Designing a minibinder for a Sphingobacterium PKD domain-containing protein

A phenylalanine near the end of a short helix marks this binding site on a PKD domain-containing protein from Sphingobacterium. Aliphatic side chains lie beside it, and acidic ones border the patch. The binder is a helical protein of 94 residues. Every structure here is a computer model, and every binding effect is predicted from those models rather than measured.

Target sequence, possibly one domain of the protein: MKLLKLILPMAFIGLSSCGKTEESIVDCLGESFLTNVEHSASAENVKTINFTVGHSGEQQLNNSIKWNFGDGAQQTVTGKSANHTYAQAGVYNAIATVTTSGGCTFDVKETVNVQ

Starting binder: PLIIIYIIYILTKLIVKILKALGPSKKTIKKVIYKNIKIAIRIIKAEVKKEVEKEEKKGGKENEKEKEKKIVKKVKKILKSIKPTFQKLFKLAA

Folding the sequences together gives this model.
């Protein structure tokens, strides 16, 4: 089909040198949009919170995730889960800094009410 | 702009239902959902860009890098508000 042959030139045009494209920005916004953090309190200690990163995007999450737990503590964990014990009850904003195989870096915030 | 995003959501939902009936893999269906989410992001970014540019007519002109950061920041806020609705599409595909 000759019409299908006309679609191939679009890929040929895309190499004109420019580094960043609108598509790269859109891809990273999409990956961030499809990444979330969930939390749950430990059954043994209500001040111990288990955080889990969920990802529905097309790219792969890098295995290392940096956490800021909102109380001054920071931790880099391997995997999608982190465990943190807060010293005081209160409302904290935990932030996971995630990177992806496509070179995206973004923060995901999860607000937690520690009892 | 919300009307267009809602139309994109409804069309994607319909497409997912059709694809589930035809038997493509869950991976293929999720890829279709991801592509439609990117279309919604492009539309939102274009609308926010128009809004930011109207603000510049009243004041001084920002450089392109500062304008782009402002646009992306505003787009992220809009995306956060619609995120739960669009994530239902991935549950539908499962």
């Amino acid at each position: 089909m000759k019409l299908l042959k006309l679609i191939l030139p679009m890929a040929f045009i895309g190499l004109s040198s420019c580094g960043k494209t609108e598509e790269s920005i859109v891809d990273c916004l999409g990956e961030s949009f499809l990444t979330n953090v969930e939390h749950s309190a430990s059954a043994e200690n209500v001040k111990t919170i288990n955080f889990t990163v969920g990802h529905s995007g097309e790219q792969q999450l890098n295995n290392s995730i940096k956490w800021n737990f909102g109380d001054g503590a920071q931790q880099t964990v391997t995997g999608k889960s982190a465990n943190h014990t807060y010293a005081q009850a209160g409302v904290y904003n935990a932030i996971a800094t995630v990177t992806t195989s496509g070179g995206c870096t973004f923060d995901v915030k999860e607000t937690v009410n520690v009892q | 702009p919300l009307i267009i995003i809602y139309i994109i959501y409804i069309l994607t939902k319909l497409i997912v239902k059709i694809l589930k009936a035809l038997g493509p893999s869950k991976k293929t269906i999720k890829k279709v959902i991801y592509k439609n989410i990117k279309i919604a992001i492009r539309i939102i970014k274009a609308e926010v860009k128009k809004e930011v540019e109207k603000e510049e007519k009243k004041g001084g002109k920002e450089n392109e890098k500062e304008k782009e950061k402002k646009i992306v920041k505003k787009v992220k806020k809009i995306l956060k508000s619609i995120k739960p609705t669009f994530q239902k599409l991935f549950k539908l595909a499962a």

In the starting model, binder I37 from helix 2 and L79, I82, K83 and F86 from helix 3 surround target F33. Binder I41 covers target V26 and L29, while binder K38, R42 and K45 form salt bridges to the acidic cluster of target E22, E23 and D27. Replacements are always in the binder, and each mutant is built from and compared with the current lead, the best design so far.

1. Binding under K45Y+F86W+K91R is predicted to improve. In helix 2, binder Y45 trades the lysine's salt bridge with target E22 for packing against E22 and I25, and binder K49 takes over the charge pairing. In helix 3, W86 meets target F33 with a larger ring, while position 91 makes no lasting contact before or after. Extra packing with the salt bridge replaced may explain the gain, though no single replacement can be credited. This mutant becomes the current lead.

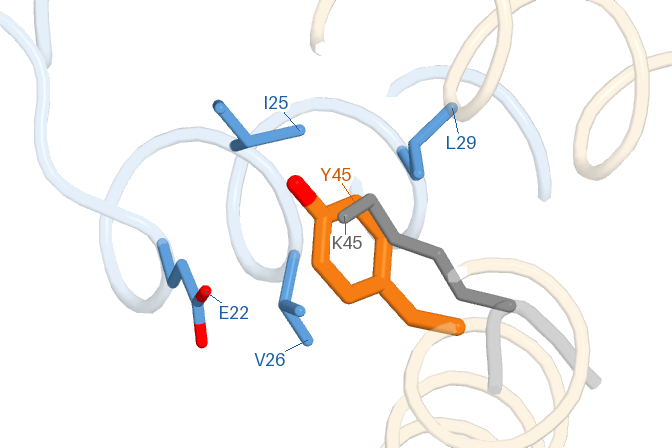
K45Y, with the old side chain in gray, the new one in orange, and target E22, I25, V26 and L29 in blue. The close-ups each come from a single predicted structure, whose polar contacts are dashed; the text follows the consensus of the predictions, so the two can differ.

2. Following Y34F+L79Y+K83E, predicted binding is reduced. Binder F34 lacks the hydroxyl that bonded to target E31, binder Y79 loses target L29, and binder E83 gives up a hydrogen bond to the backbone of target T35. The binder shifts, and its I37, I82 and W86 leave target F33 as its I41 and K76 move in. Disturbed packing around that ring is a plausible cause, and the current lead stays.

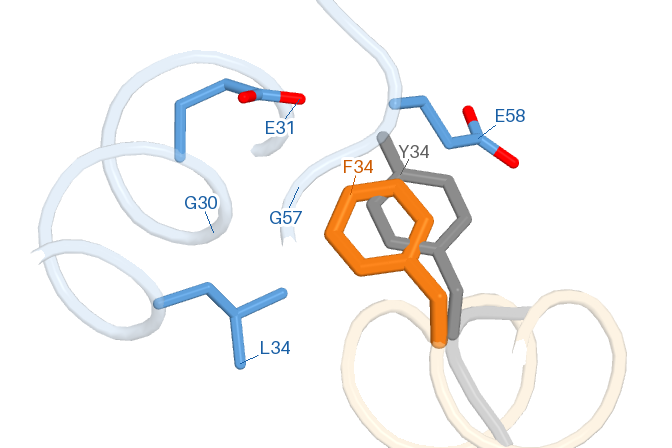
Y34F beside target E31, L34, G57 and E58.

3. The L79F mutant is expected to lose affinity. The leucine in binder helix 3 spans target L29 and F33, whereas the phenylalanine reaches only F33, and binder I82 loses its contact with that residue. A rigid ring seems to fit this space less well than a branched aliphatic chain, so L79 is retained.

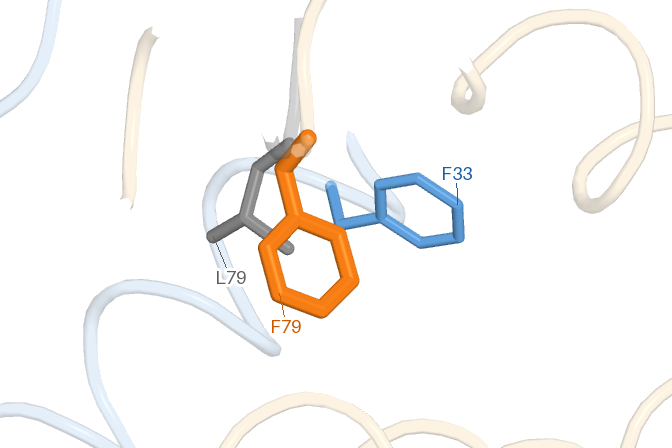
L79F next to target F33.

4. Modelled binding under K38R is essentially preserved. The arginine in helix 2 keeps the salt bridge to target D27 and adds one to target E23. Exposed ion pairs compete with water, which may be why the addition counts for little. The replacement is not carried forward.

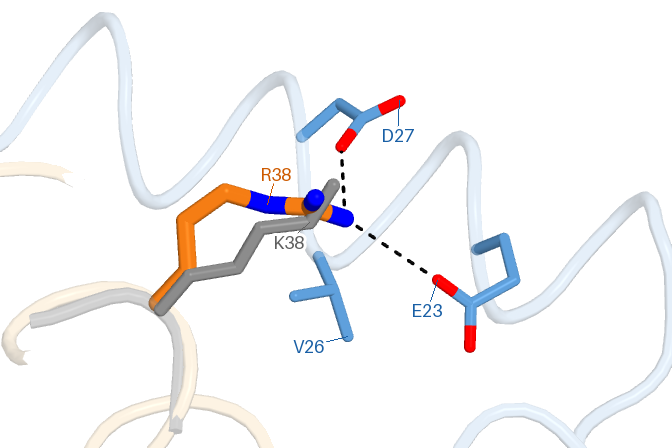
K38R with target E23, V26 and D27.

5. Following Y34F alone, predicted binding is about the same. The ring in helix 2 still lies against target L34, G57 and E58, so the lost hydrogen bond to target E31 appears dispensable. This points toward L79Y, K83E or the combination as the trouble in mutant 2. The current lead keeps Y34.

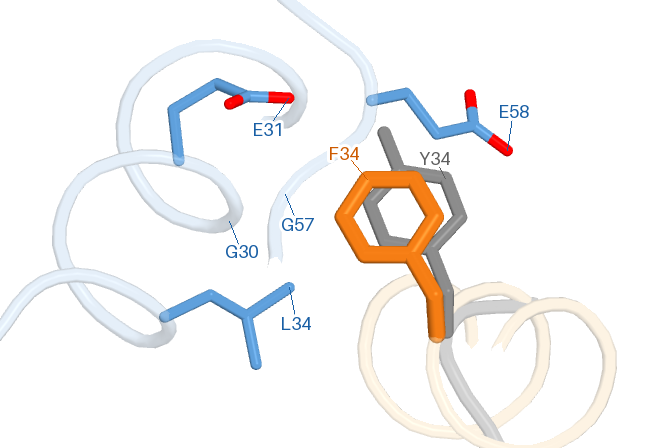
Y34F among target G30, E31, L34, G57 and E58.

6. The I41W+R42W+K83W mutant is predicted to lose affinity and is dropped. Binder R42's salt bridge to target E23 and binder K83's hydrogen bond to target T35 disappear, and the binder docks differently. Its W41 and W42 now touch target F33, while its W83 moves from that ring to target I25 and V26. Probably the original arrangement cannot house so much bulk.

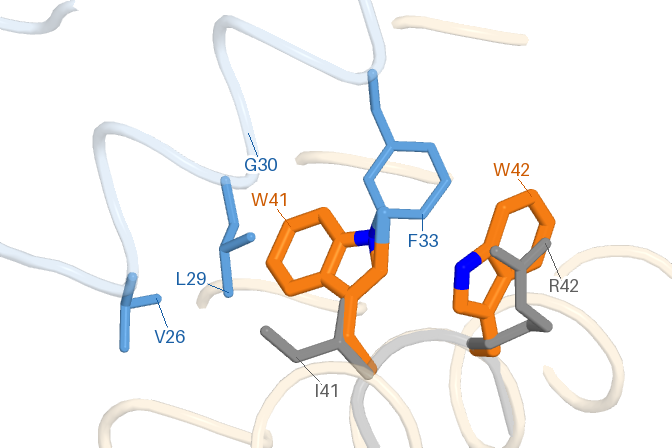
I41W+R42W with target V26, L29, G30 and F33.

7. Computed binding under Y34R+I41H+V72A is severely impaired. In the current lead, binder Y34 rests on target L34, binder I41 covers target V26 and L29, and binder V72 in helix 3 grazes target I25 and L29. The mutant cannot be placed reliably on the target, so its contacts are unknown. Polar side chains facing a hydrophobic patch are a likely cost, and all three replacements are discarded.

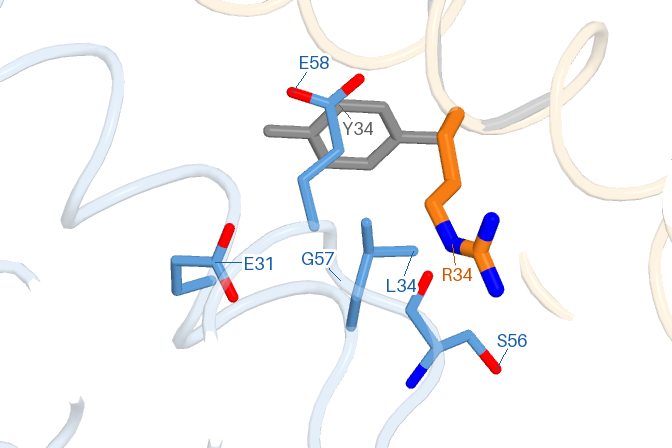
Y34R, overlaid on the current lead's pose, near target E31, L34 and E58.

8. Following K38E+R42M+K83Y, predicted binding is greatly reduced, and again no trustworthy placement emerges. The replaced side chains supplied salt bridges to target D27 and E23 and the hydrogen bond to the backbone of target T35. Binder E38 would also bring a negative charge toward the acidic cluster. Repulsion and lost polar contacts may both contribute, and the current lead stands.

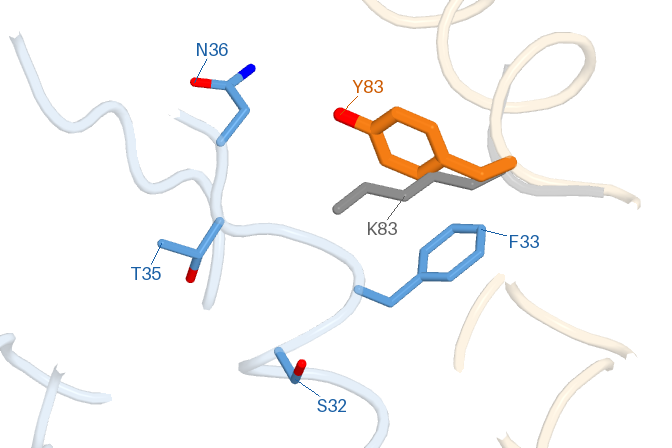
K83Y, overlaid on the current lead's pose, near target S32, F33, T35 and N36.

9. The E68N mutant is expected to keep roughly the affinity of the current lead. Binder E68 in helix 3 leans on target I25, while the shorter asparagine finds no consistent partner. This contact seems to contribute little, and the replacement is not adopted.

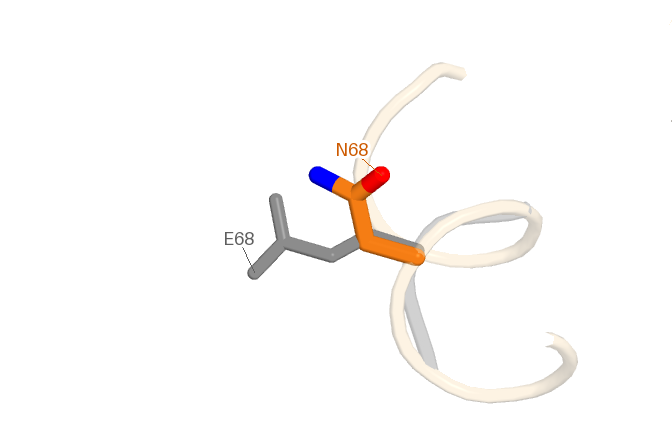
E68N, with no target residue near enough to draw.

10. Binding under I15Q+I37V+K38L is predicted to improve. Position 15 in helix 1 has no stable target contact before or after, and binder V37 keeps the isoleucine's contacts with target F33 and L34. Binder L38 gives up the salt bridge to target D27 and only brushes target V26, D27 and G30. These contacts do not explain the gain, but they suggest that position 38 can do without a positive charge. All three replacements enter the current lead.

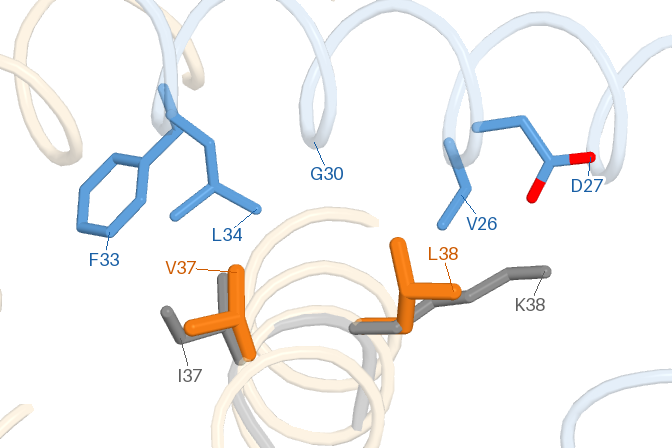
I37V+K38L facing target V26, D27, G30, F33 and L34.

11. Following I39V, modelled binding is practically unaltered. This helix 2 position exchanges a faint touch on target A11 for packing against target F12. Both lie outside the main patch, which may be why the exchange matters little. The binder keeps I39.

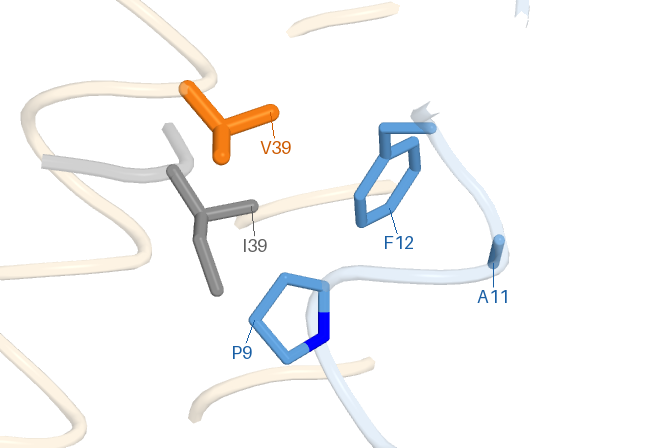
I39V near target P9, A11 and F12.

12. The E68I mutant is predicted to bind about as well as the current lead and is set aside. A hydrophobic residue might seem a natural partner for target I25, yet the new isoleucine hardly reaches it. Together with E68N, this suggests that binder position 68 is tolerant.

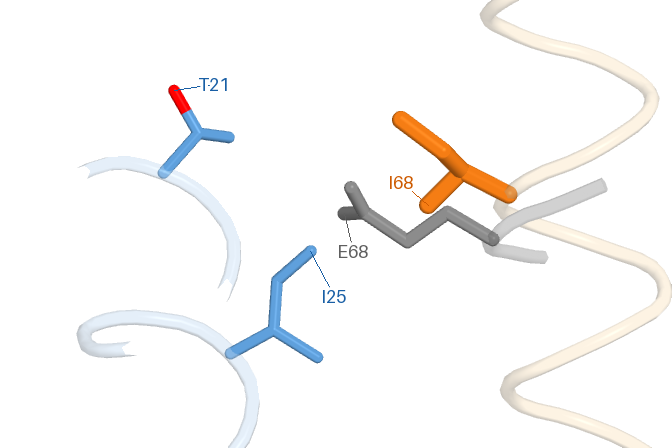
E68I with target T21 and I25.

13. Predicted binding under I41V+Y45L+W86F is impaired. Binder V41 still meets target V26 and L29, and binder F86 still meets target F33, but binder L45 loses target E22 and I25 and only skims V26. All three side chains shrink, so thinner packing is a reasonable inference. The clearest contact loss is at position 45, although its effect is not isolated. The larger residues stay.

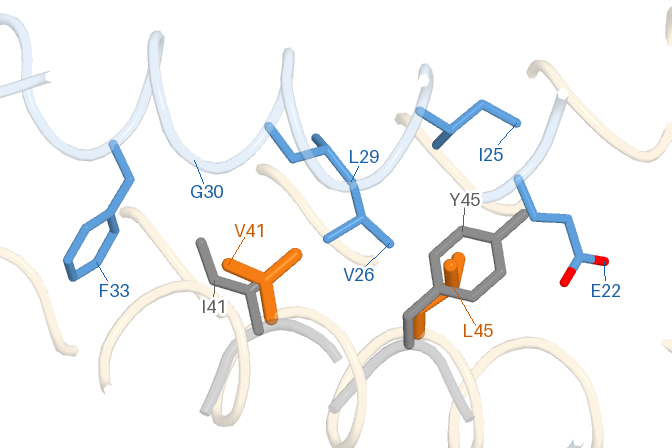
I41V+Y45L opposite target E22, I25, V26 and L29.

14. Following Q87M, predicted binding is enhanced. The glutamine in helix 3 makes only glancing contact with target N36, whereas methionine settles against target L34. Binder K83 also gains a hydrogen bond to the backbone of target F33. A flexible nonpolar chain probably helps by covering more of the hydrophobic patch, and M87 joins the current lead.

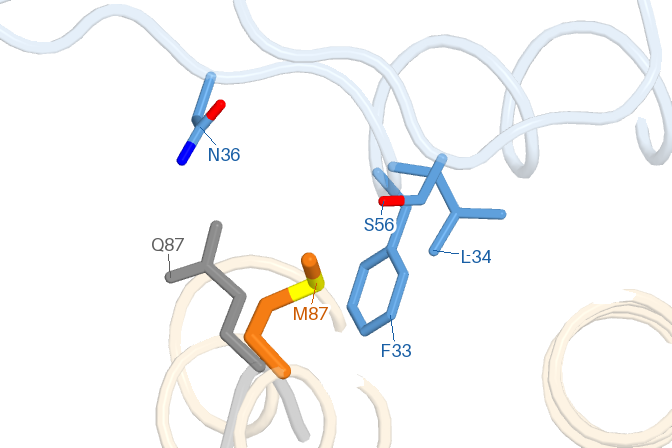
Q87M with target F33, L34, N36 and S56.

15. The F90V mutant is expected to gain affinity. Near the end of helix 3, the phenylalanine presses against target L34 and S56, which valine touches only lightly. Meanwhile, a hydrogen bond from binder K83 moves from the backbone of target F33 to that of S32. The smaller residue may let the helix seat more comfortably, but the contacts offer no firm explanation. V90 is carried forward.

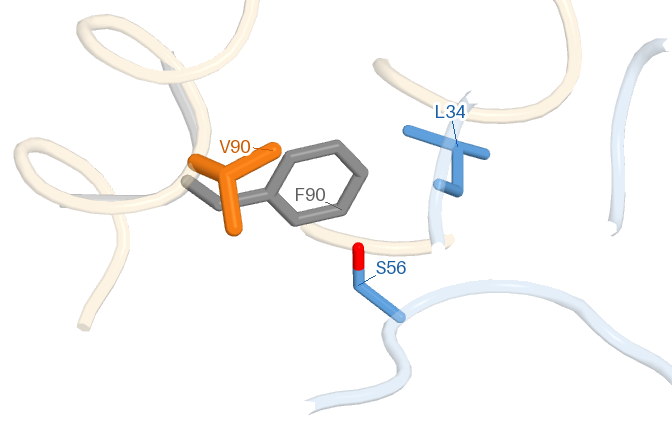
F90V beside target L34 and S56.

16. Computed binding under L11I+I43V+K50E is roughly preserved. In helix 1, position 11 loses a slight contact with target M10. In helix 2, two previously unengaged positions find partners: binder V43 meets target M10, and binder E50 pairs with target K5. These contacts away from the main patch bring no evident net benefit, and the current lead is unchanged.

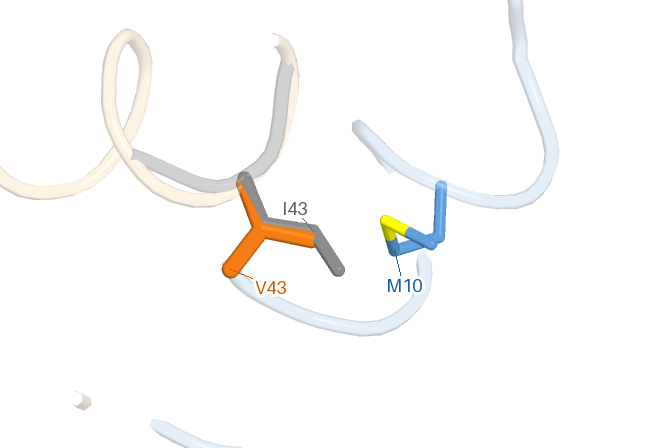
I43V next to target M10.

17. Following I82E, predicted binding is largely unaltered. The glutamate in helix 3 still lies against target F33, presumably through its methylene groups, and binder R91 gains a salt bridge to target E38. Either position 82 is exposed enough to accept a charge, or the new pair may offset a loss. The replacement is not kept.

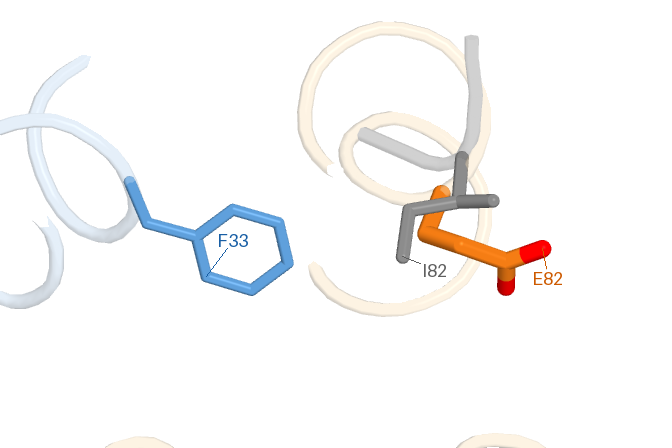
I82E against target F33.

The best design overall is mutant 15, which carries I15Q+I37V+K38L+K45Y+F86W+Q87M+F90V+K91R. It is predicted to bind far better than the starting binder, and its interface is modelled with confidence. In that model helix 1 also takes part, with binder Q15 against target L3 and I7.

Final binder: PLIIIYIIYILTKLQVKILKALGPSKKTIKKVIYKNVLIAIRIIYAEVKKEVEKEEKKGGKENEKEKEKKIVKKVKKILKSIKPTWMKLVRLAA

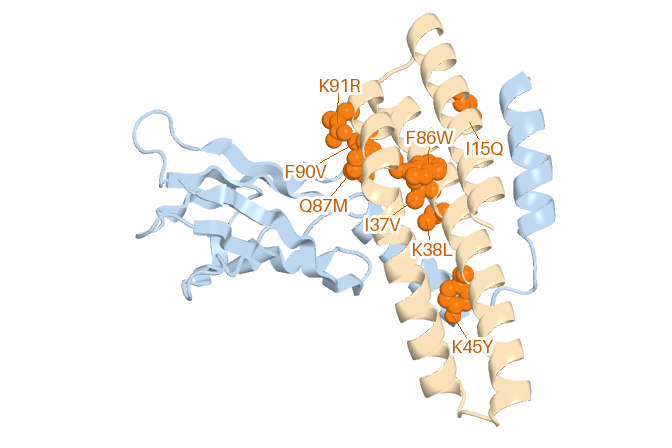
The final complex, with the target in pale blue, the binder in pale orange, and side chains that differ from the start as orange spheres.

The predictions favor a binder that encloses target F33 and covers neighbouring V26, L29 and L34 with well-fitted nonpolar side chains. In binder helix 3, single replacements support leucine over phenylalanine at 79, methionine over glutamine at 87, and valine over phenylalanine at 90. Evidence from combined replacements, which is less direct, favors binder V37, I41, Y45 and W86. It also favors binder K83, which lies along target F33 and hydrogen-bonds to the nearby backbone.

At the rim, the predictions accept tyrosine or phenylalanine at binder position 34 and lysine, arginine or leucine at 38, with binder K49 pairing with target E22. Binder positions 39, 68 and 82 tolerate the changes tried, and extra salt bridges bring no clear predicted gain. The models argue against aromatic rings at 79 and against combinations that crowd the interface with tryptophans, put arginine at 34 with histidine at 41, or remove the positive charges at 42 and 83 while turning an acid toward target E23 and D27.